# Antibody substitutions at a helical site on a DUF6471 protein

A helix-borne glutamate, lying near a pair of arginines, marked this site on a DUF6471 domain-containing protein from Alteromonadaceae. The binder was an antibody Fv. All structures were predictions, and effects on binding were inferred from those models rather than measured.

Target sequence, possibly one domain of the protein: MDRNQWRMAVQRIVRSEMSIRGVKYQGLSDRLAEVGIDQTADNLRNKVNKGILGADLLLQILFVLNARALSVETIASVLDEHE

Starting antibody: VH: EVQLVESGGGLIQPGGSLRLSCAASGLTISDYGISWVRQAPGKGLEWVSVIYTKDRTVYADSVKGRFTISRDNSKNTLYLQMNSLRAEDTAVYYCARFSIHSASWGQGTLVTVSS VL: DIQMTQSPSSLSASVGDRVTITCQASQDIGMNLNWYQQKPGKAPKLLIYDADILQTGVPSRFSGSGSGTDFTFTISSLQPEDIATYYCQQSDGLPYTFGQGTRLEIK

Folding the sequences together gives this model.
Amino acid sequence: MDRNQWRMAVQRIVRSEMSIRGVKYQGLSDRLAEVGIDQTADNLRNKVNKGILGADLLLQILFVLNARALSVETIASVLDEHE
Amino acid sequence: EVQLVESGGGLIQPGGSLRLSCAASGLTISDYGISWVRQAPGKGLEWVSVIYTKDRTVYADSVKGRFTISRDNSKNTLYLQMNSLRAEDTAVYYCARFSIHSASWGQGTLVTVSS
Amino acid sequence: DIQMTQSPSSLSASVGDRVTITCQASQDIGMNLNWYQQKPGKAPKLLIYDADILQTGVPSRFSGSGSGTDFTFTISSLQPEDIATYYCQQSDGLPYTFGQGTRLEIK
Repeated sequence: MDRNQWRMAVQRIVRSEMSIRGVKYQGLSDRLAEVGIDQTADNLRNKVNKGILGADLLLQILFVLNARALSVETIASVLDEHE
Repeated sequence: EVQLVESGGGLIQPGGSLRLSCAASGLTISDYGISWVRQAPGKGLEWVSVIYTKDRTVYADSVKGRFTISRDNSKNTLYLQMNSLRAEDTAVYYCARFSIHSASWGQGTLVTVSS
Repeated sequence: DIQMTQSPSSLSASVGDRVTITCQASQDIGMNLNWYQQKPGKAPKLLIYDADILQTGVPSRFSGSGSGTDFTFTISSLQPEDIATYYCQQSDGLPYTFGQGTRLEIK
């Protein structure tokens, strides 16, 4: 699988967790700000859309979204969806 | 254990000034958004102000231009400078950390603005 | 500003009763809603965050539901120690705003 498939998996995982909570990018920015993480809504949108964000920011996003457990099975399922 | 302890409340005349302090332990206040929330006697809760990392601040419209939130990271202490006080500013003032999974509140300090 | 309308403003119930408090937002706030308990002379205590997630250490008789504009807080079997005022609070945008509160008393 190429790098673009992995980037799409990151995008889909983040967008899915945002949808579950009804959190838009400004709301995600606000949640991150409360725990001391400075990211604008526009920067978050760009990074998530490209699927290019640091592993630390991914963990921070999942943390403030109260995300479901992220298993290897979930990752594999998201990757298969893009094939 | 997170502890937030407010101080500096008291009786002040309208037009006066007062500075509230919130001493924090069990957390580094520069790592979080820290807010002031107030509650008028017998009334509900009203968010007043927040300070985030890099000293970005936001204020409720009711206090803009009169109140200033700040912190001293070396003392791990949050401040609220209140100027041009009015009777409607009479309240218990809490400092609070809103986290996504939790909230930490101090015990509050009473500010009474009366002639 | 997002207005939060809470009802009822007060209620009286017996131990063991099911208690329901509602909260209505002036706009769609997703699940960005918290519930607090406040006892006289004390700071508010977070019970429920993100509309339906129970805070650690909070008894399972407390629950929340809803999304968008309409939210419900429930105590499944009222206990004497649940005498308090309850507030909803939206966290969708600044300024954070609270409902007017619901004062709960035991008959």

Numbering ran sequentially along each chain. Antibody residues are labelled heavy or light, and unlabelled residues belong to the target.

At the start, heavy Gly33, heavy Tyr52 and light Tyr96 hydrogen-bonded to that glutamate, Glu34. Light Asp50 formed salt bridges with Arg21 and Arg31, and heavy His101 met Phe63 and Asn66. Each candidate was compared with the parent sequence, meaning the best design up to that point.

## The heavy-chain loops and their neighbours

The first candidate changed heavy aspartate 31 to glycine and heavy serine 99 to alanine, and the modelled interface improved. Heavy Gly31 kept the backbone hydrogen bond to Gly36, which needed no side chain, while heavy Ala99 only grazed Val35, as the serine had. These contacts did not explain the gain. Both substitutions entered the parent sequence.

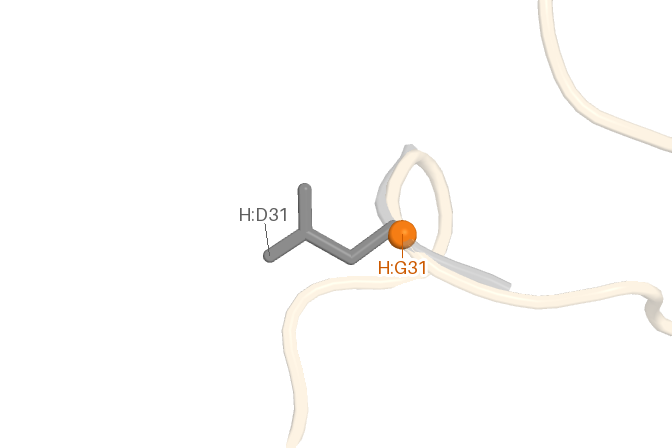
Heavy aspartate 31 to glycine, with no target residue close enough to draw; close-ups show old side chains in gray, new ones in orange and target residues in blue. Only one of the repeated predictions is pictured each time, with dashes for its possible hydrogen bonds; only those that persist from model to model count as bonds in the text.

With heavy tyrosine 52 to tryptophan and heavy isoleucine 100 to lysine, the modelled interface deteriorated. The tryptophan still rested on Ala33 but lost the packing and hydrogen bond to Glu34. The isoleucine had lain against Arg31 and Val64, whereas the lysine brought a positive charge near Arg31, probably causing repulsion. Light Asp50 also lost its salt bridge to Arg21.

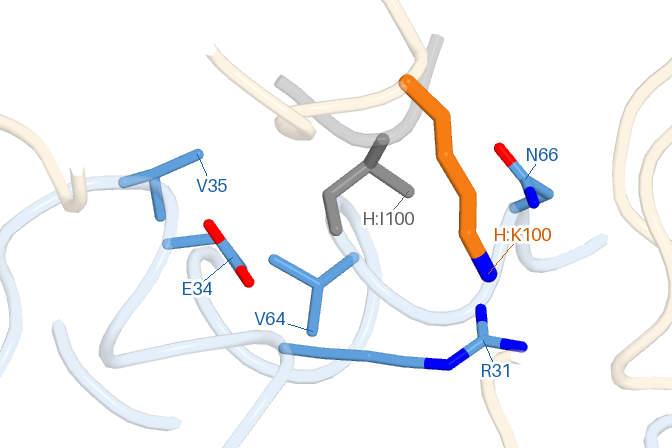
Heavy isoleucine 100 to lysine, with Arg31, Glu34 and Val64.

Heavy histidine 101 to serine, light asparagine 32 to aspartate and light tyrosine 49 to glutamine together made the modelled interface deteriorate sharply. No reliable complex emerged. The histidine had packed and hydrogen-bonded at Phe63 and Asn66, a span probably too long for serine. The asparagine had bonded to Arg31 and the Gly22 backbone, and the tyrosine had skimmed Asn66.

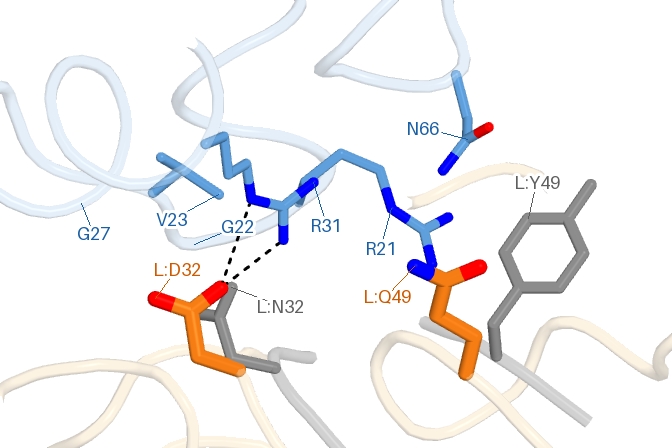
Light asparagine 32 to aspartate and light tyrosine 49 to glutamine, with Gly22, Arg31 and Asn66.

Another candidate combined heavy glycine 31 to lysine, heavy tyrosine 52 to tryptophan and heavy isoleucine 100 to leucine. Its modelled interface deteriorated greatly. Leucine preserved the packing on Arg31 and Val64, so suspicion fell on the others: the lysine lost the backbone bond to Gly36, and the tryptophan again left Glu34. A salt bridge from heavy Lys54 to Asp38 also disappeared.

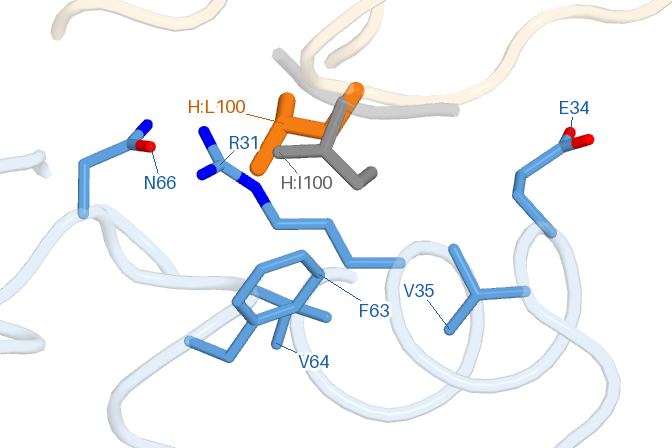
Heavy isoleucine 100 to leucine, with Arg31, Phe63 and Val64.

After heavy isoleucine 100 to arginine, light isoleucine 29 to valine and light aspartate 92 to tyrosine, the modelled interface deteriorated severely. The antibody could not be placed reliably. Both original light residues had been peripheral, near Gly22. A positive charge beside Arg31 was again a plausible cause, though it was not isolated.

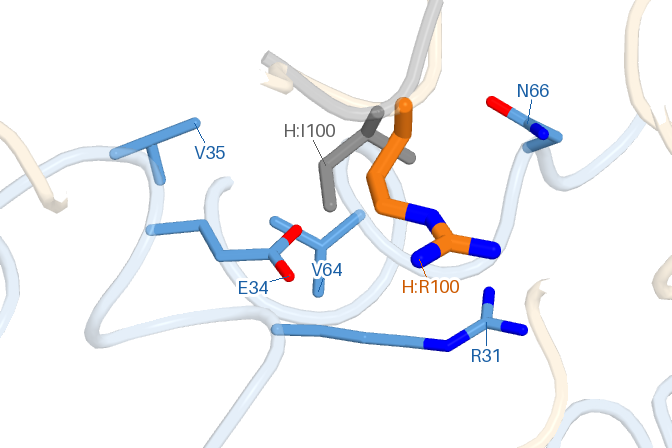
Heavy isoleucine 100 to arginine, with Arg31, Glu34 and Val64.

## The margins of the site

Heavy tyrosine 52 to histidine, heavy phenylalanine 98 to valine and light glycine 30 to arginine caused a large deterioration of the modelled interface. Its geometry became uncertain. The tyrosine had covered Ala33 and Glu34, while the phenylalanine had only brushed Glu34. The glycine had bordered Arg21 and Gly22, where an arginine might have met both crowding and repulsion.

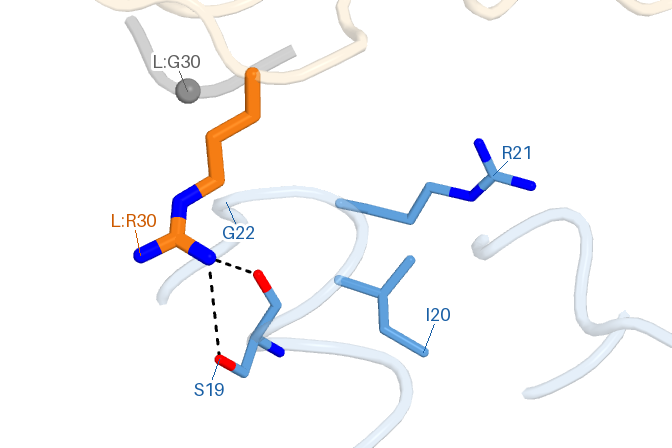
Light glycine 30 to arginine, with Ile20, Arg21 and Gly22.

When heavy glycine 31 to lysine was paired with light tyrosine 49 to arginine, the modelled interface deteriorated. The arginine turned a faint contact with Asn66 into a hydrogen bond, but the lysine again lost the backbone bond to Gly36. Elsewhere, light Asp50 lost its salt bridge to Arg21 and heavy Ile100 its packing on Arg31. The losses apparently outweighed the new bond.

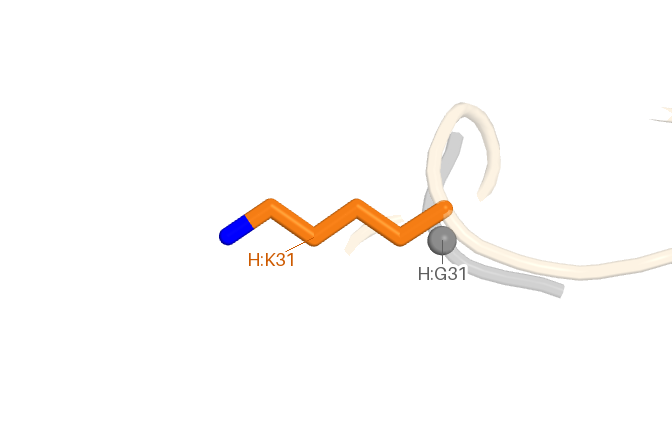
Heavy glycine 31 to lysine, with no target residue close enough to draw.

Light glycine 30 to valine with light tyrosine 49 to leucine made the modelled interface deteriorate markedly. No dependable binding arrangement was predicted. The original residues had made only glancing contacts, the glycine with Arg21 and Gly22 and the tyrosine with Asn66, which left the result unexplained. Branched valine may have strained a loop shape that glycine allowed.

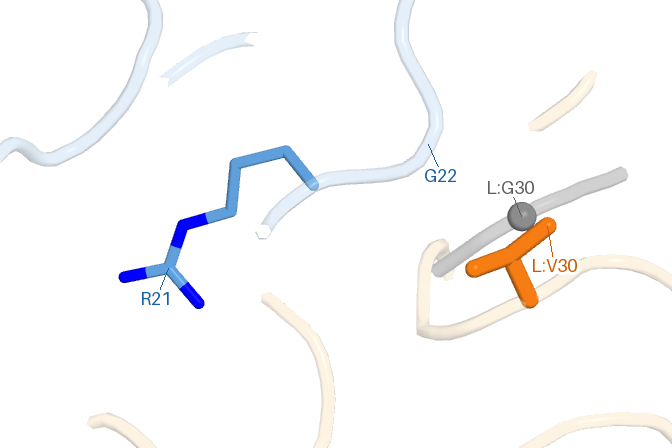
Light glycine 30 to valine, with Arg21 and Gly22.

## Around Glu34 and Asn66

For heavy glycine 33 to valine and heavy phenylalanine 98 to alanine, the modelled interface deteriorated steeply. The complex could not be modelled with confidence. The glycine had bonded backbone to backbone with Glu34, a close approach that valine could have obstructed. The phenylalanine had scarcely met Glu34, although it may have supported the antibody's loops.

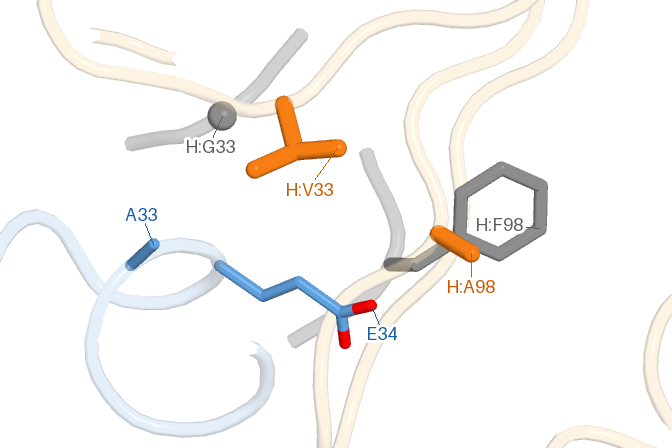
Heavy glycine 33 to valine and heavy phenylalanine 98 to alanine, with Ala33 and Glu34.

The next candidate carried heavy glycine 31 to alanine and heavy tyrosine 52 to valine, and its modelled interface deteriorated substantially. Alanine retained the backbone bond to Gly36. Valine made no lasting target contact, suggesting that it was too short to replace the ring on Ala33 and Glu34. Light Asp50 exchanged its Arg21 salt bridge for a backbone hydrogen bond.

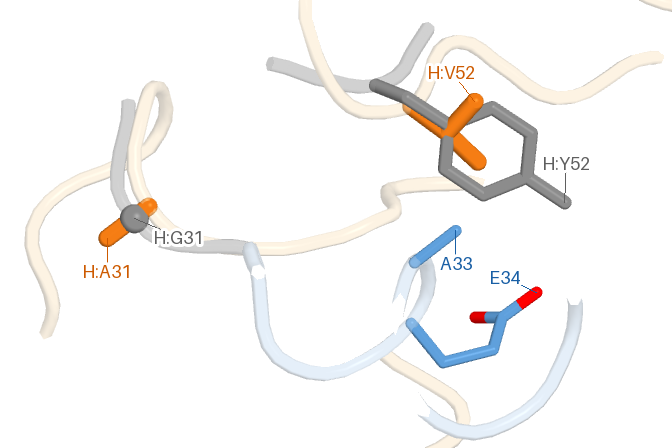
Heavy glycine 31 to alanine and heavy tyrosine 52 to valine, with Ala33 and Glu34.

With heavy threonine 53 to asparagine and heavy histidine 101 to phenylalanine, the modelled interface deteriorated sharply. The antibody had no credible placement. The threonine had rested against Gly36. Phenylalanine offered a ring but no polar atoms to repeat the histidine's bonds to Asn66 and the Phe63 backbone, which may have contributed.

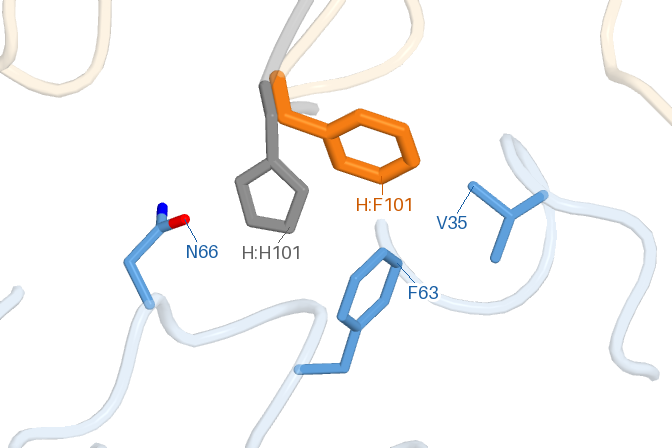
Heavy histidine 101 to phenylalanine, with Val35, Phe63 and Asn66.

Light isoleucine 53 to arginine, joined by light tyrosine 96 to phenylalanine, produced a severe deterioration of the modelled interface. The predicted docking was unreliable. The isoleucine had packed against Asn66, and its replacement added positive charge near Arg21. Phenylalanine lacked the hydroxyl that had bonded to Glu34. Their effects could not be separated.

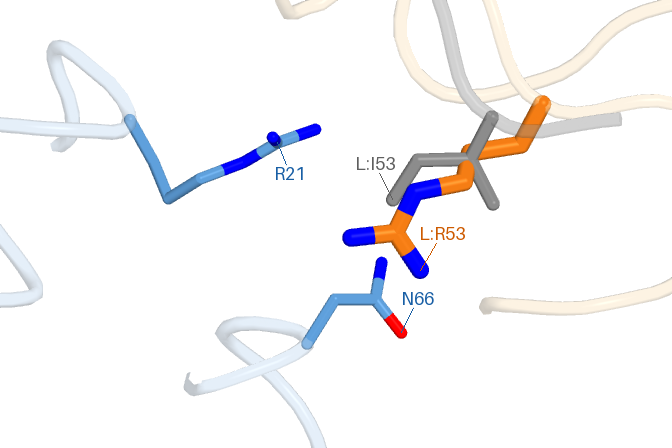
Light isoleucine 53 to arginine, with Arg21 and Asn66.

On changing heavy tyrosine 32 to methionine and heavy glycine 33 to alanine, the modelled interface deteriorated. Methionine, like the tyrosine, touched the target only lightly. Alanine packed on Glu34 in place of the glycine's backbone bond, while heavy Gly31 lost its bond to Gly36 and heavy Tyr52 its hold on Glu34. Even a methyl group may have pushed this loop away.

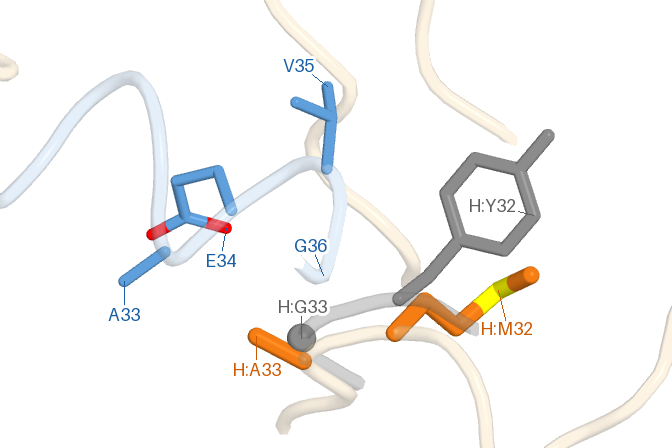
Heavy tyrosine 32 to methionine and heavy glycine 33 to alanine, with Ala33, Glu34, Val35 and Gly36.

## CDR-H3 and the target arginines

With heavy phenylalanine 98 to leucine, heavy isoleucine 100 to proline and light methionine 31 to lysine, the modelled interface improved. Leucine remained at the fringe of Glu34, and lysine kept the methionine's backbone bond and packing with Arg21. Proline gave up the packing on Arg31 and Val64, and light Tyr96 lost its bond and packing with Glu34. The contacts therefore did not account for the gain, although proline may have stiffened CDR-H3. All three substitutions joined the parent sequence.

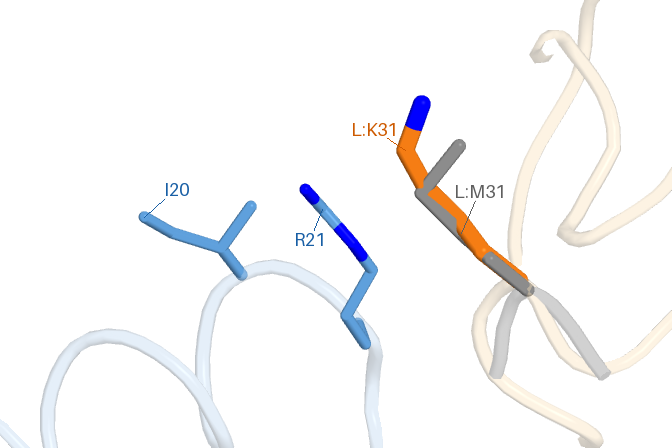
Light methionine 31 to lysine, with Ile20 and Arg21.

Heavy tyrosine 32 to lysine, heavy alanine 99 to arginine and light isoleucine 53 to glutamine followed, and the modelled interface deteriorated greatly. Unlike the small alanine, the arginine formed a salt bridge with Glu34 and bonded to the Val64 backbone, but it also approached the like charge of Arg31. Light Asp50 lost its Arg31 salt bridge, and heavy Tyr52 its Glu34 bond. The lysine stayed marginal, and the glutamine lost the packing on Asn66. The new pairing seemed to come at the expense of established ones.

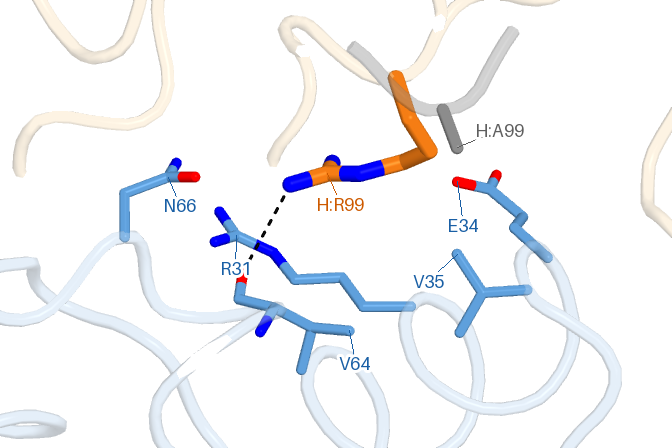
Heavy alanine 99 to arginine, with Arg31, Glu34 and Val64.

For heavy leucine 98 to histidine with light aspartate 50 to leucine, the modelled interface deteriorated markedly. No trustworthy complex was obtained. Heavy Leu98 had hardly reached Glu34, whereas the aspartate had paired with Arg21 and Arg31 and bonded to Asn66. Removing that negative charge was the likelier cause.

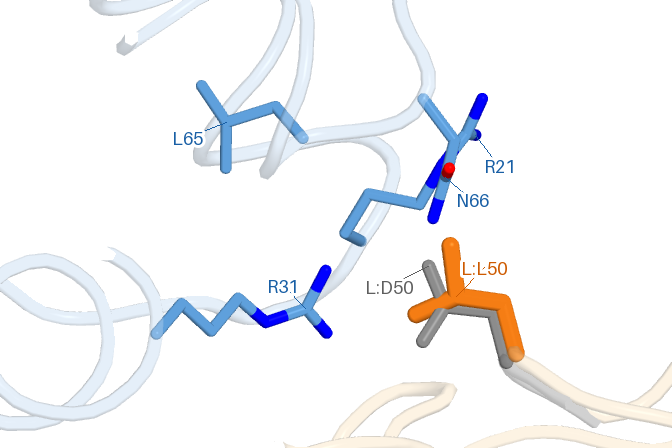
Light aspartate 50 to leucine, laid onto the earlier design's pose, with Arg21, Arg31 and Asn66.

## The tyrosines beside Glu34

Heavy tyrosine 32 to phenylalanine and heavy tyrosine 52 to phenylalanine left the modelled interface essentially unchanged. Heavy Phe32 made the same faint contacts as before. Heavy Phe52 kept the packing on Ala33 and Glu34 but lost the hydrogen bond, while light Tyr96 regained one to Glu34. The ring thus seemed to matter more than its hydroxyl. The parent sequence was retained.

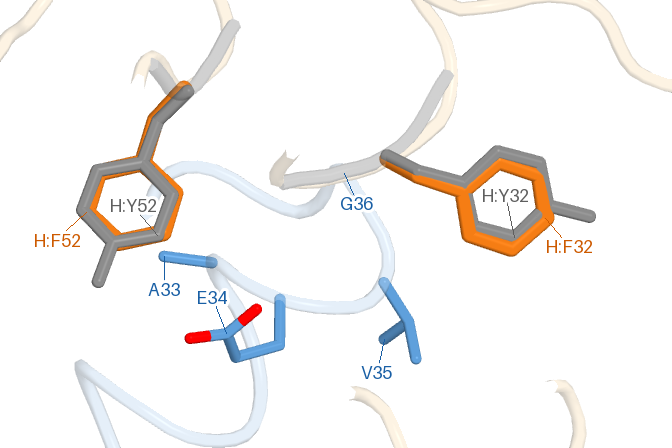
Heavy tyrosines 32 and 52 to phenylalanine, with Ala33, Glu34, Val35 and Gly36.

With heavy tyrosine 52 to glutamine and light tyrosine 96 to asparagine, the modelled interface deteriorated severely. Glutamine packed on Ala33 but neither covered nor bonded to Glu34, and asparagine remained peripheral, as the light tyrosine had been. Polar side chains apparently could not stand in for the rings.

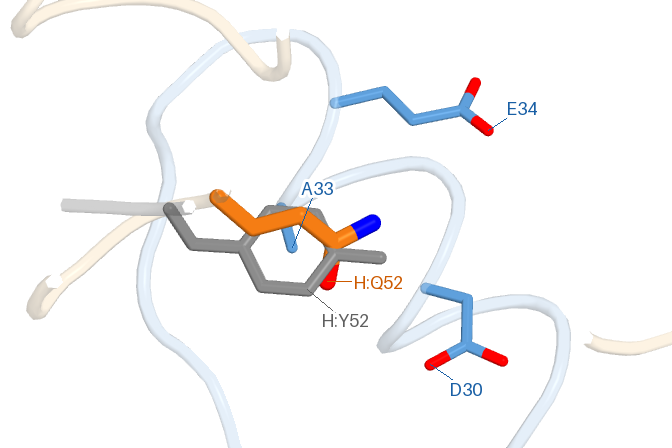
Heavy tyrosine 52 to glutamine, with Asp30, Ala33 and Glu34.

## The interface as a whole

The best design carried heavy Gly31, Leu98, Ala99 and Pro100, together with light Lys31. Its modelled interface was greatly improved over the start, although it was predicted with only moderate confidence.

Final antibody: VH: EVQLVESGGGLIQPGGSLRLSCAASGLTISGYGISWVRQAPGKGLEWVSVIYTKDRTVYADSVKGRFTISRDNSKNTLYLQMNSLRAEDTAVYYCARLAPHSASWGQGTLVTVSS VL: DIQMTQSPSSLSASVGDRVTITCQASQDIGKNLNWYQQKPGKAPKLLIYDADILQTGVPSRFSGSGSGTDFTFTISSLQPEDIATYYCQQSDGLPYTFGQGTRLEIK

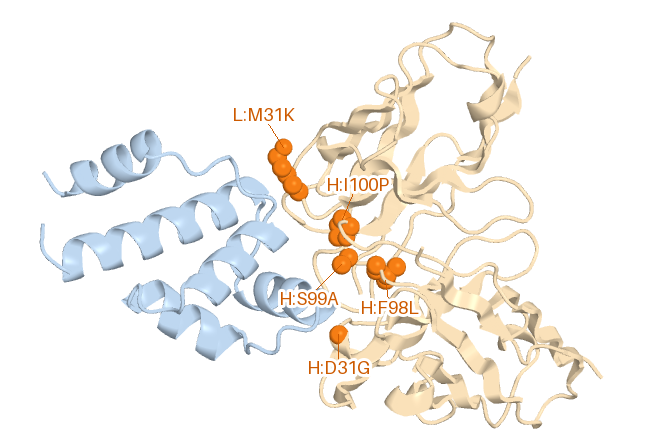
The final complex, with the target in pale blue, the antibody in pale orange and side chains differing from the start as orange spheres.

Because substitutions came in groups, preferences at single positions remained inferences. Along Ala33 to Gly36, the predictions favored close backbone approach, with a small residue at heavy 31, glycine at heavy 33 and a tyrosine or phenylalanine ring at heavy 52. Heavy Thr53 rested on Gly36, and heavy Lys54 paired with Asp38.

At Arg21 and Arg31, the models favored the negative charge of light Asp50, supported by the polar light Asn32 and the backbone of light Lys31. Around Phe63 and Asn66, they favored the hydrogen-bonding ring of heavy His101, with packing from light Tyr49 and light Ile53. They disfavored positive side chains at heavy 99 or 100 beside Arg31, added bulk at heavy 33 or light 30, and replacements at heavy 52 that uncovered Glu34.